# Fitting a minibinder to a Knr4/Smi1-like protein

How does a small protein grip a surface where acidic side chains lie among aromatic rings? Carboxylates give up water reluctantly unless offered a polar partner, while rings favor close packing. That is the problem posed by this site on a Knr4/Smi1-like domain-containing protein from Planctomycetia.

Target sequence: MSVESFLTHVKAPSPMFHCYECGDRSESLALIAPLSHTLGPPADLTAIQLLQEYLGPQADAFVDLYSEHDGFTLYRDRQGDAEGLRFFPVEQWERLTQSMKESFSAMGFEPEEWPEAAVDSLAFGEIPHSGNFLTVKISGSKRGQVFYADHDDFTEEAFAKSLSEFLARIVEDPAQFLYDAGCYTRYSDGSTSAQWIPKQFEAR

Starting binder, 74 residues: MESSTSYEGRQYRKKVIAKILEEAQRLIEEEGSTEEEAKEYALDFIEENALPRYRAAIRKTAELHIKPIARKAQ

The predicted pose of the binder on its target:
């Protein structure tokens, strides 16, 4: 259900979103933007083998998705600075993970102090320019669970218990997902004091 | 969606953590407090100021972030 529903969702005509600054109650300041998706080409055999190696029995949903699109960007505003949510080709996951770990080391953390999201995991996505990542566990009892690695909030709770649940969260309420992920905290000027809150625009 | 993964929950926790770390840093750097004394301050602050459902998560993050502050001050 979740992978097929997700692909139907992202291949449909792009919805319009109200994007307005958090805390501003005037809708006259809202930006109405078409937030669109960019889907990569199908994963090759090497990428599929990596997914199976990383995730074992929990790879099925990833293989289903990446067999169609190896990497993709969601909810991008091509006319603004909002680059949405970026998911990387499988062969780039280890490089992305190393970049995430280097950022924690630069903050002064020892490896044993890194957040749960960075333990036994690979980063497979990011919110561009935020220092925050989406990771998937690759071993242990949480293998296949999706975590949100927030550099300022080291929560231990999974963002979703599987890729299928993660994708279902997007399909069920894209605007709430974007809000919860904090995708647009950098939309106006890159500061954390300003945030664009996308809400799906419904034609009347 | 679970409250710990919501934007509101994360922002609330981050706000409280930031207040704790600002004072913990001052205690360590300006008053010579130990890492353990700064953690004790953090626990007291959390008990007095944080919503019960977020206390464990706030404590975990604050205690972890105090470590590099204390290490740098040595």
């Amino acid at each position: 259900m979740s992978v097929e529903s997700f692909l139907t969702h992202v291949k449909a005509p792009s919805p319009m979103f109200h994007c307005y600054e958090c805390g501003d109650r005037s809708e006259s300041l809202a930006l109405i933007a078409p937030l669109s998706h960019t889907l990569g080409p199908p994963a090759d055999l090497t990428a599929i083998q990596l997914l199976q190696e990383y995730l074992g029995p929990q790879a099925d949903a990833f293989v289903d998705l990446y067999s169609e699109h190896d990497g993709f960007t969601l909810y991008r505003d091509r006319q603004g600075d909002a680059e949405g949510l970026r998911f990387f080709p499988v062969e780039q996951w280890e490089r992305l993970t190393q970049s995430m770990k280097e950022s924690f080391s630069a903050m002064g953390f020892e490896p044993e102090e890194w957040p749960e999201a960075a333990v036994d995991s690979l980063a497979f996505g990011e919110i561009p320019h935020s220092g925050n990542f989406l990771t998937v566990k690759i071993s242990g009892s949480k293998r296949g669970q999706v975590f949100y690695a927030d550099h300022d909030d080291f929560t231990e709770e999974a963002f979703a218990k599987s890729l299928s649940e993660f994708l279902a969260r997007i399909v069920e309420d894209p605007a709430q997902f974007l809000y919860d992920a904090g995708c647009y905290t950098r939309y106006s000027d890159g500061s954390t004091s300003a945030q664009w809150i996308p809400k799906q625009f419904e034609a009347r | 969606m679970e409250s710990s993964t919501s934007y509101e929950g994360r922002q609330y926790r981050k706000k409280v953590i930031a207040k704790i770390l600002e004072e913990a840093q001052r205690l360590i750097e300006e008053e010579g407090s130990t890492e353990e004394e700064a953690k004790e301050y953090a626990l007291d602050f959390i008990e007095e100021n944080a919503l019960p459902r977020y206390r464990a998560a706030i404590r975990k993050t604050a205690e972890l972030h105090i470590k590099p502050i204390a290490r740098k001050a040595q």

All structures and changes in binding here are computed, and none has been checked by experiment. Each round edits the incumbent, the best design so far, and edits carry forward only when their variant replaces it.

## Helices 1 and 3 against the target's loops

After R13Y + H65V, does the binder hold the target more or less avidly? Far less avidly, the prediction says. In helix 1, R13 forms a salt bridge with target D153, which tyrosine cannot reproduce. In helix 3, H65 rests against target F109 and F154, which valine may struggle to reach. The variant has no reliable placement, so both explanations are inferences.

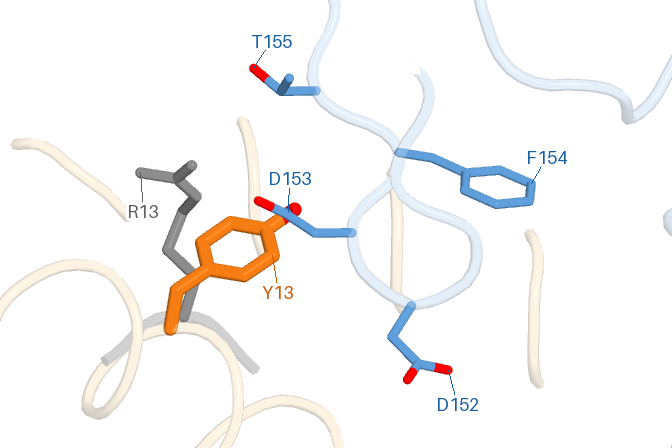
R13Y laid onto the incumbent's pose, with the old side chain in gray, the new one in orange and target D152, D153, F154 and T155 in blue. Only one of the repeated predictions is pictured each time, with dashes for its possible hydrogen bonds; the discussion ignores those that don't recur across predictions.

Does K60H + H65F weaken the interaction? No, it is predicted to tighten, and this variant becomes the incumbent. H60 still touches target E156 but lacks the lysine's salt bridge. F65 keeps target F109 and F154 and adds M107 and D152. Broader packing plausibly outweighs the lost charge pair, though neither edit is tested alone.

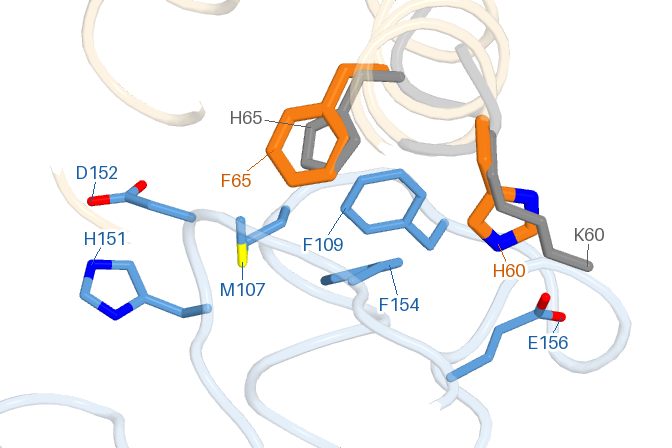
K60H + H65F beside target M107, F109, D152, F154 and E156.

## The N-terminal loop and the helical contacts

Is the T5K + E8P + I66V variant going to bind worse? Yes, far worse in the model, with no dependable pose. In the binder's N-terminal loop, T5 lies against target F159 and E8 against Y179, while I66 in helix 3 has no lasting target contact. Added charge or a stiffer backbone might unsettle that loop.

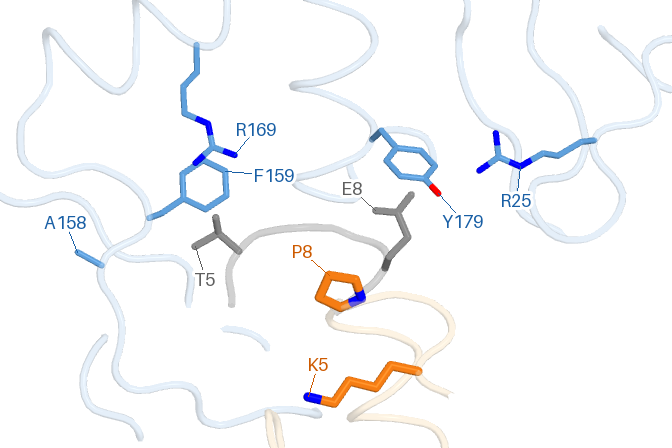
T5K and E8P overlaid on the incumbent's pose near target F159, R169 and Y179.

How would binding shift with Y7P + R10Q + R13Q? It is expected to weaken sharply, and no clear pose emerges. The binder's R10 and R13 pair with target D150 and D153, and glutamine removes both positive charges. Proline also removes the Y7 ring from beside target Y179 and D180, and may disturb the backbone hydrogen bond to D180.

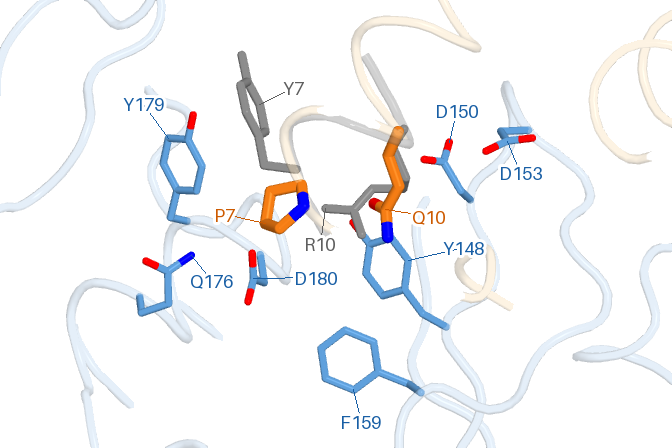
Y7P and R10Q overlaid on the incumbent's pose near target Y148, D150, Y179 and D180.

After R13W + F65H + R71Y, is binding more or less avid? Much less, by prediction, and the variant cannot be placed with confidence. R71 in helix 3 pairs with target E113 and hydrogen-bonds to the G108 backbone. Losing its charge and that of R13, while reverting position 65, could loosen both helices.

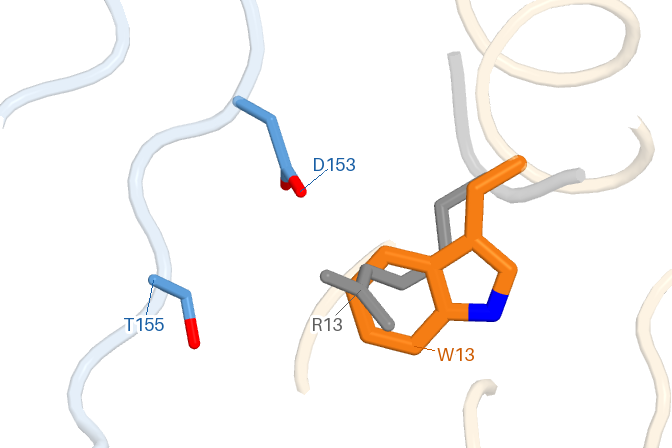
R13W overlaid on the incumbent's pose near target D153 and T155.

Does T5L + E8A + Q25K weaken the interaction? Yes, the computed loss is large, and the pose is uncertain. Alanine removes a negative charge near target D180, but it also shortens a side chain that leans on Y179. Leucine changes the shape offered to target F159, and Q25 in helix 1 has no steady contact. No single cause stands out.

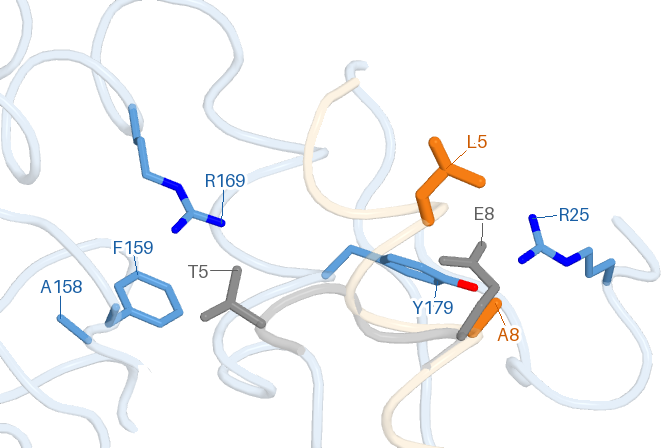
T5L and E8A overlaid on the incumbent's pose near target F159, R169 and Y179.

Will S6A + F65V + K67I bind worse? Yes, it is predicted to be far worse, with no settled pose. The loop's S6 only grazes target D180, whereas F65 packs broadly and K67 lies along target E113. Valine may leave a gap, and isoleucine offers a carboxylate no polar partner.

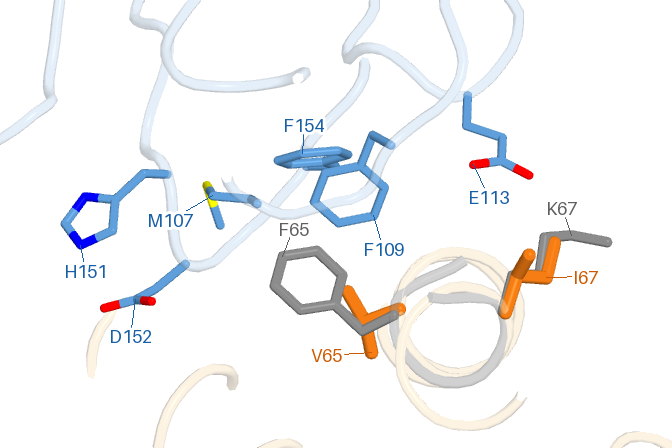
F65V and K67I overlaid on the incumbent's pose near target M107, F109, E113 and F154.

What would happen to binding with E8W + K14H + K67H? It would fall steeply, the model suggests, leaving no trustworthy pose. K14 in helix 1 bridges to target D150 and touches D152 and D153. Mostly neutral histidines probably serve acidic neighbors less well than lysines do, and tryptophan may crowd target Y179.

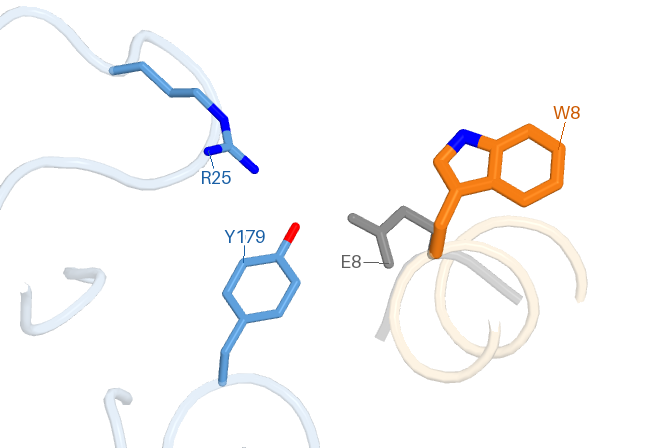
E8W overlaid on the incumbent's pose near target R25 and Y179.

After E8P + D44E, does the binder hold on more or less avidly? Far less, according to the prediction, and the pose shifts. P8 loses the contact with target Y179, as does the binder's Y7, and S4 loses its hydrogen bond to target E157. A new salt bridge from K67 to target E113 does not make up the difference. Position 44 in helix 2 has no steady target contact either way, so proline is the likelier cause, though unproven.

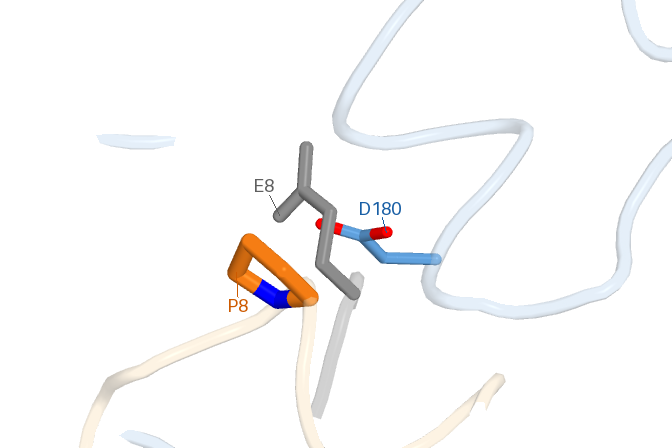
E8P near target D180, with the old binder laid onto the new pose.

Does T5E + Y7L + E8S weaken the interaction? Yes, greatly in the model, which finds no convincing pose. The loop's contacts with target F159, Y179 and D180 are all at stake together, and E5 brings a negative charge to a new spot on an acidic surface. These effects cannot be separated.

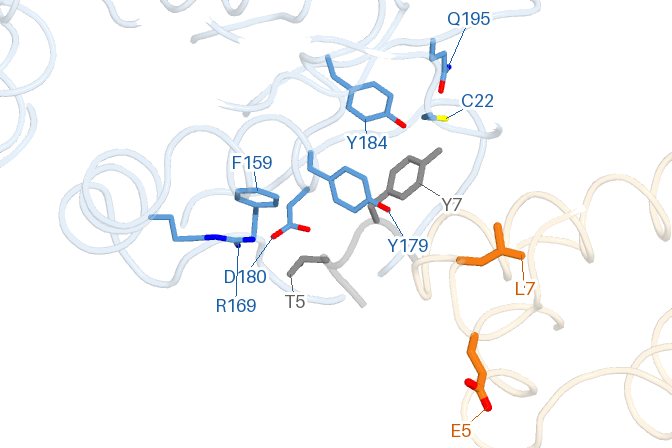
T5E and Y7L overlaid on the incumbent's pose near target F159, R169, Y179 and D180.

Is Y7L + E8P going to bind worse? Yes, predicted binding is far worse, again without a reliable pose. Both original residues touch target Y179. E8P has now appeared in three heavy losses, which casts suspicion on proline here and leaves leucine's own effect unknown.

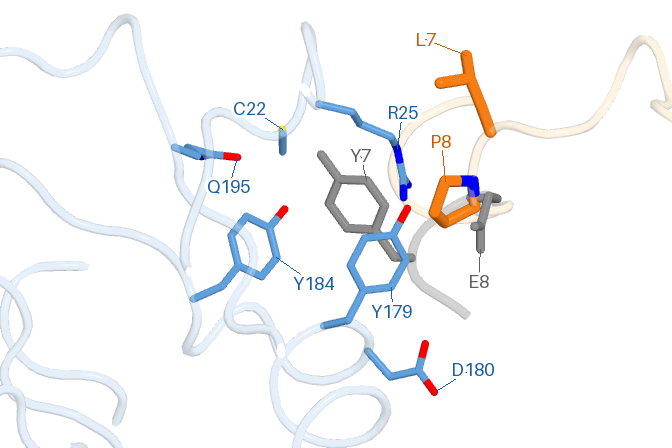
Y7L + E8P overlaid on the incumbent's pose near target Y179, D180 and Y184.

How would binding shift if the binder took on R10M + L64H + R71E? It is expected to drop sharply, and the pose is unresolved. Methionine cannot replace R10's salt bridge to target D150 or its hydrogen bond to the D180 backbone. E71 would face target E113 with a like charge, while H64 alters the packing against E113 and F154.

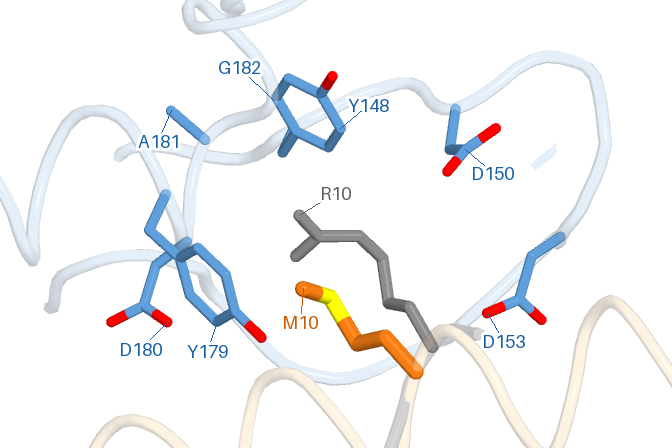
R10M overlaid on the incumbent's pose near target Y148, D150 and D180.

After Y7D + I17M + P68K, is binding more or less avid? Much less, as modelled. D7 gives up target Y179 and sets a negative charge beside D180, and the binder's T5 leaves target F159. M17 in helix 1 merely brushes target D152. There are gains: K68 hydrogen-bonds to the target's M107 backbone, Q11 meets Y179 and K67 pairs with E113. Repulsion at the loop may outweigh them.

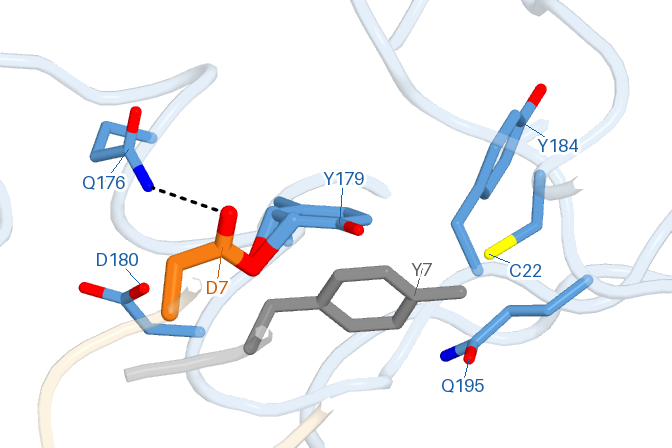
Y7D beside target Q176, Y179, D180 and Y184.

Does R10H + F65V + K67R weaken the interaction? Yes, the predicted loss is large, with no secure pose. R67 conserves its charge, but histidine lacks R10's reach and dependable charge for target D150. Valine at 65 again accompanies a loss, though never as a lone edit.

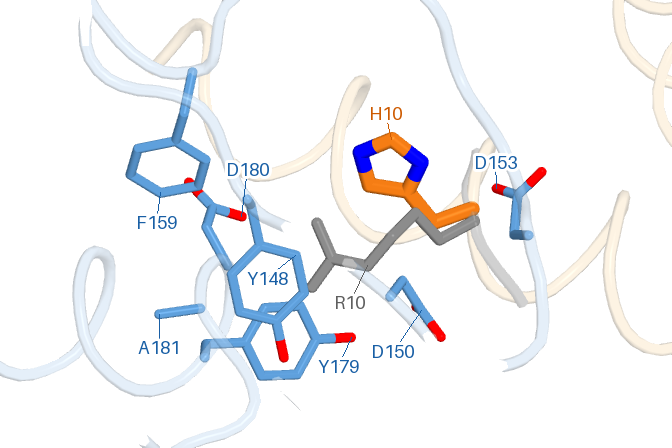
R10H overlaid on the incumbent's pose near target Y148, D150 and D180.

Will Y7L + F65K + P68V bind worse? No, it is predicted to bind better and becomes the incumbent. L7 leaves target Y179 and nestles among Y148, F159, F177 and A181, a hydrophobic patch well suited to leucine. K65 trades target M107 and F154 for a salt bridge to D152 and a hydrogen bond to the H151 backbone. V68 keeps target G108 and F109.

Nearby, the binder's R10 and Q11 gain hydrogen bonds to the target backbone at A181 and Y179, while K14 loses its bridge to D150. Y7L also featured in two losses, so its value may depend on the edits around it.

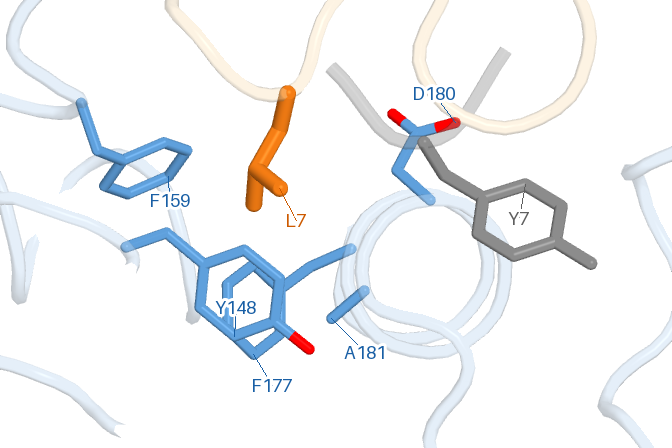
Y7L among target Y148, F159, F177 and A181, with the old binder laid onto the new pose.

## Around target F154 and E156

How would binding shift with E63F + L64K + K65F? It is expected to strengthen, making this the incumbent. K64 retains the packing against target E113 and F154 and adds hydrogen bonds to the E113 and W114 backbones. Lysine's hydrocarbon stem and polar tip suit that double task. F65 surrenders the bridge to target D152 but regains M107 and F154, and F63 makes no steady target contact. No one edit can claim the gain.

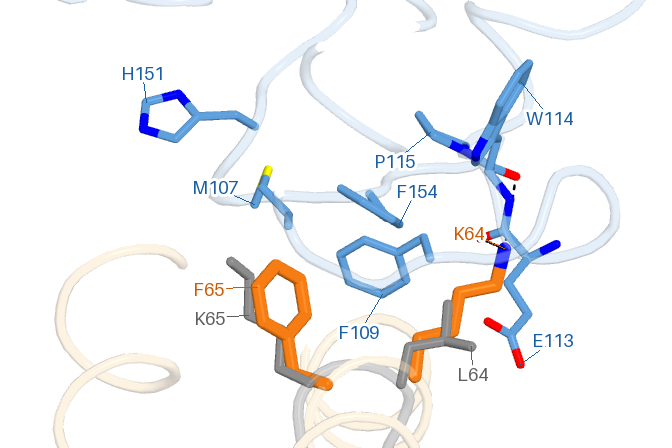
L64K and K65F beside target M107, F109, E113, W114 and F154.

After S6G + H60R + A62S, does the binder bind more or less avidly? Less avidly, the model indicates. S6 now rests on target E157 and shares a backbone hydrogen bond with A158, but glycine only skims them, perhaps because it loosens the loop. R60 gains a salt bridge with target E156, yet K64 loses its bond to W114 and K67 its packing against E113. Position 62 has no steady target contact.

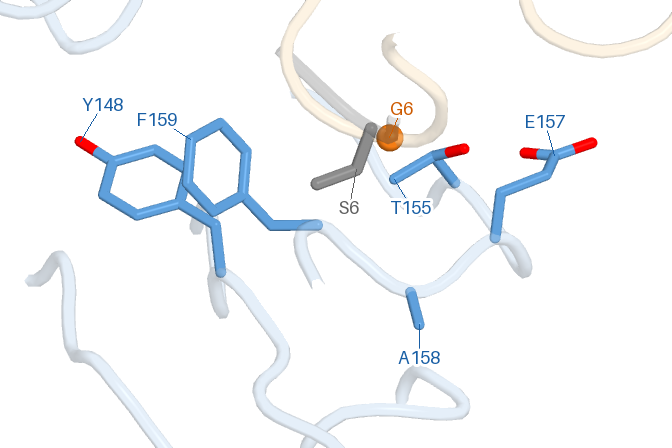
S6G beside target T155, E157 and A158.

## The whole interface

The best design carries Y7L + K60H + E63F + L64K + H65F + P68V. It is predicted to bind far better than the start, with a confidently modelled interface.

Final sequence: MESSTSLEGRQYRKKVIAKILEEAQRLIEEEGSTEEEAKEYALDFIEENALPRYRAAIRHTAFKFIKVIARKAQ

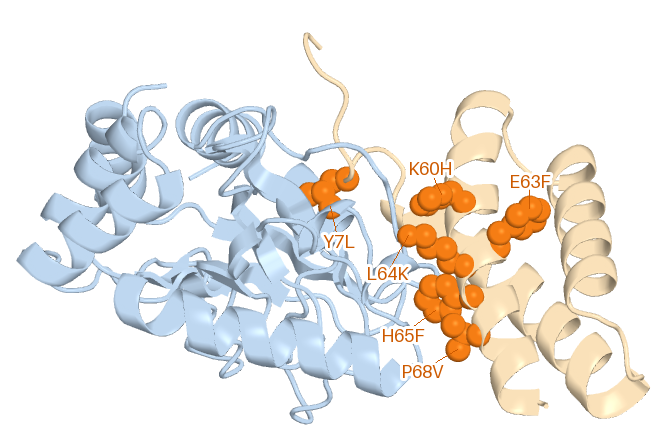
The final complex, with the target in pale blue, the binder in pale orange and side chains that differ from the start as orange spheres.

In the binder's loop, the predictions favor leucine at 7 against target Y148, F159 and F177, with S6 lying along E157 and A158. In helix 1, they favor positive side chains at 10, 13 and 14, facing target D150, D153 and D152.

In helix 3, the favored design sets phenylalanine at 65 against target M107, F109 and F154, although lysine is also accommodated. A small nonpolar residue at 68 covers target G108 and F109, histidine at 60 hydrogen-bonds to E156, and the binder's K64, K67 and R71 gather around target E113.

The predictions disfavor combinations that strip the interface arginines, place acids at 7 or 71, or put proline at 8, glycine at 6 or valine at 65. Because every round bundles edits, these preferences remain inferences about the individual positions.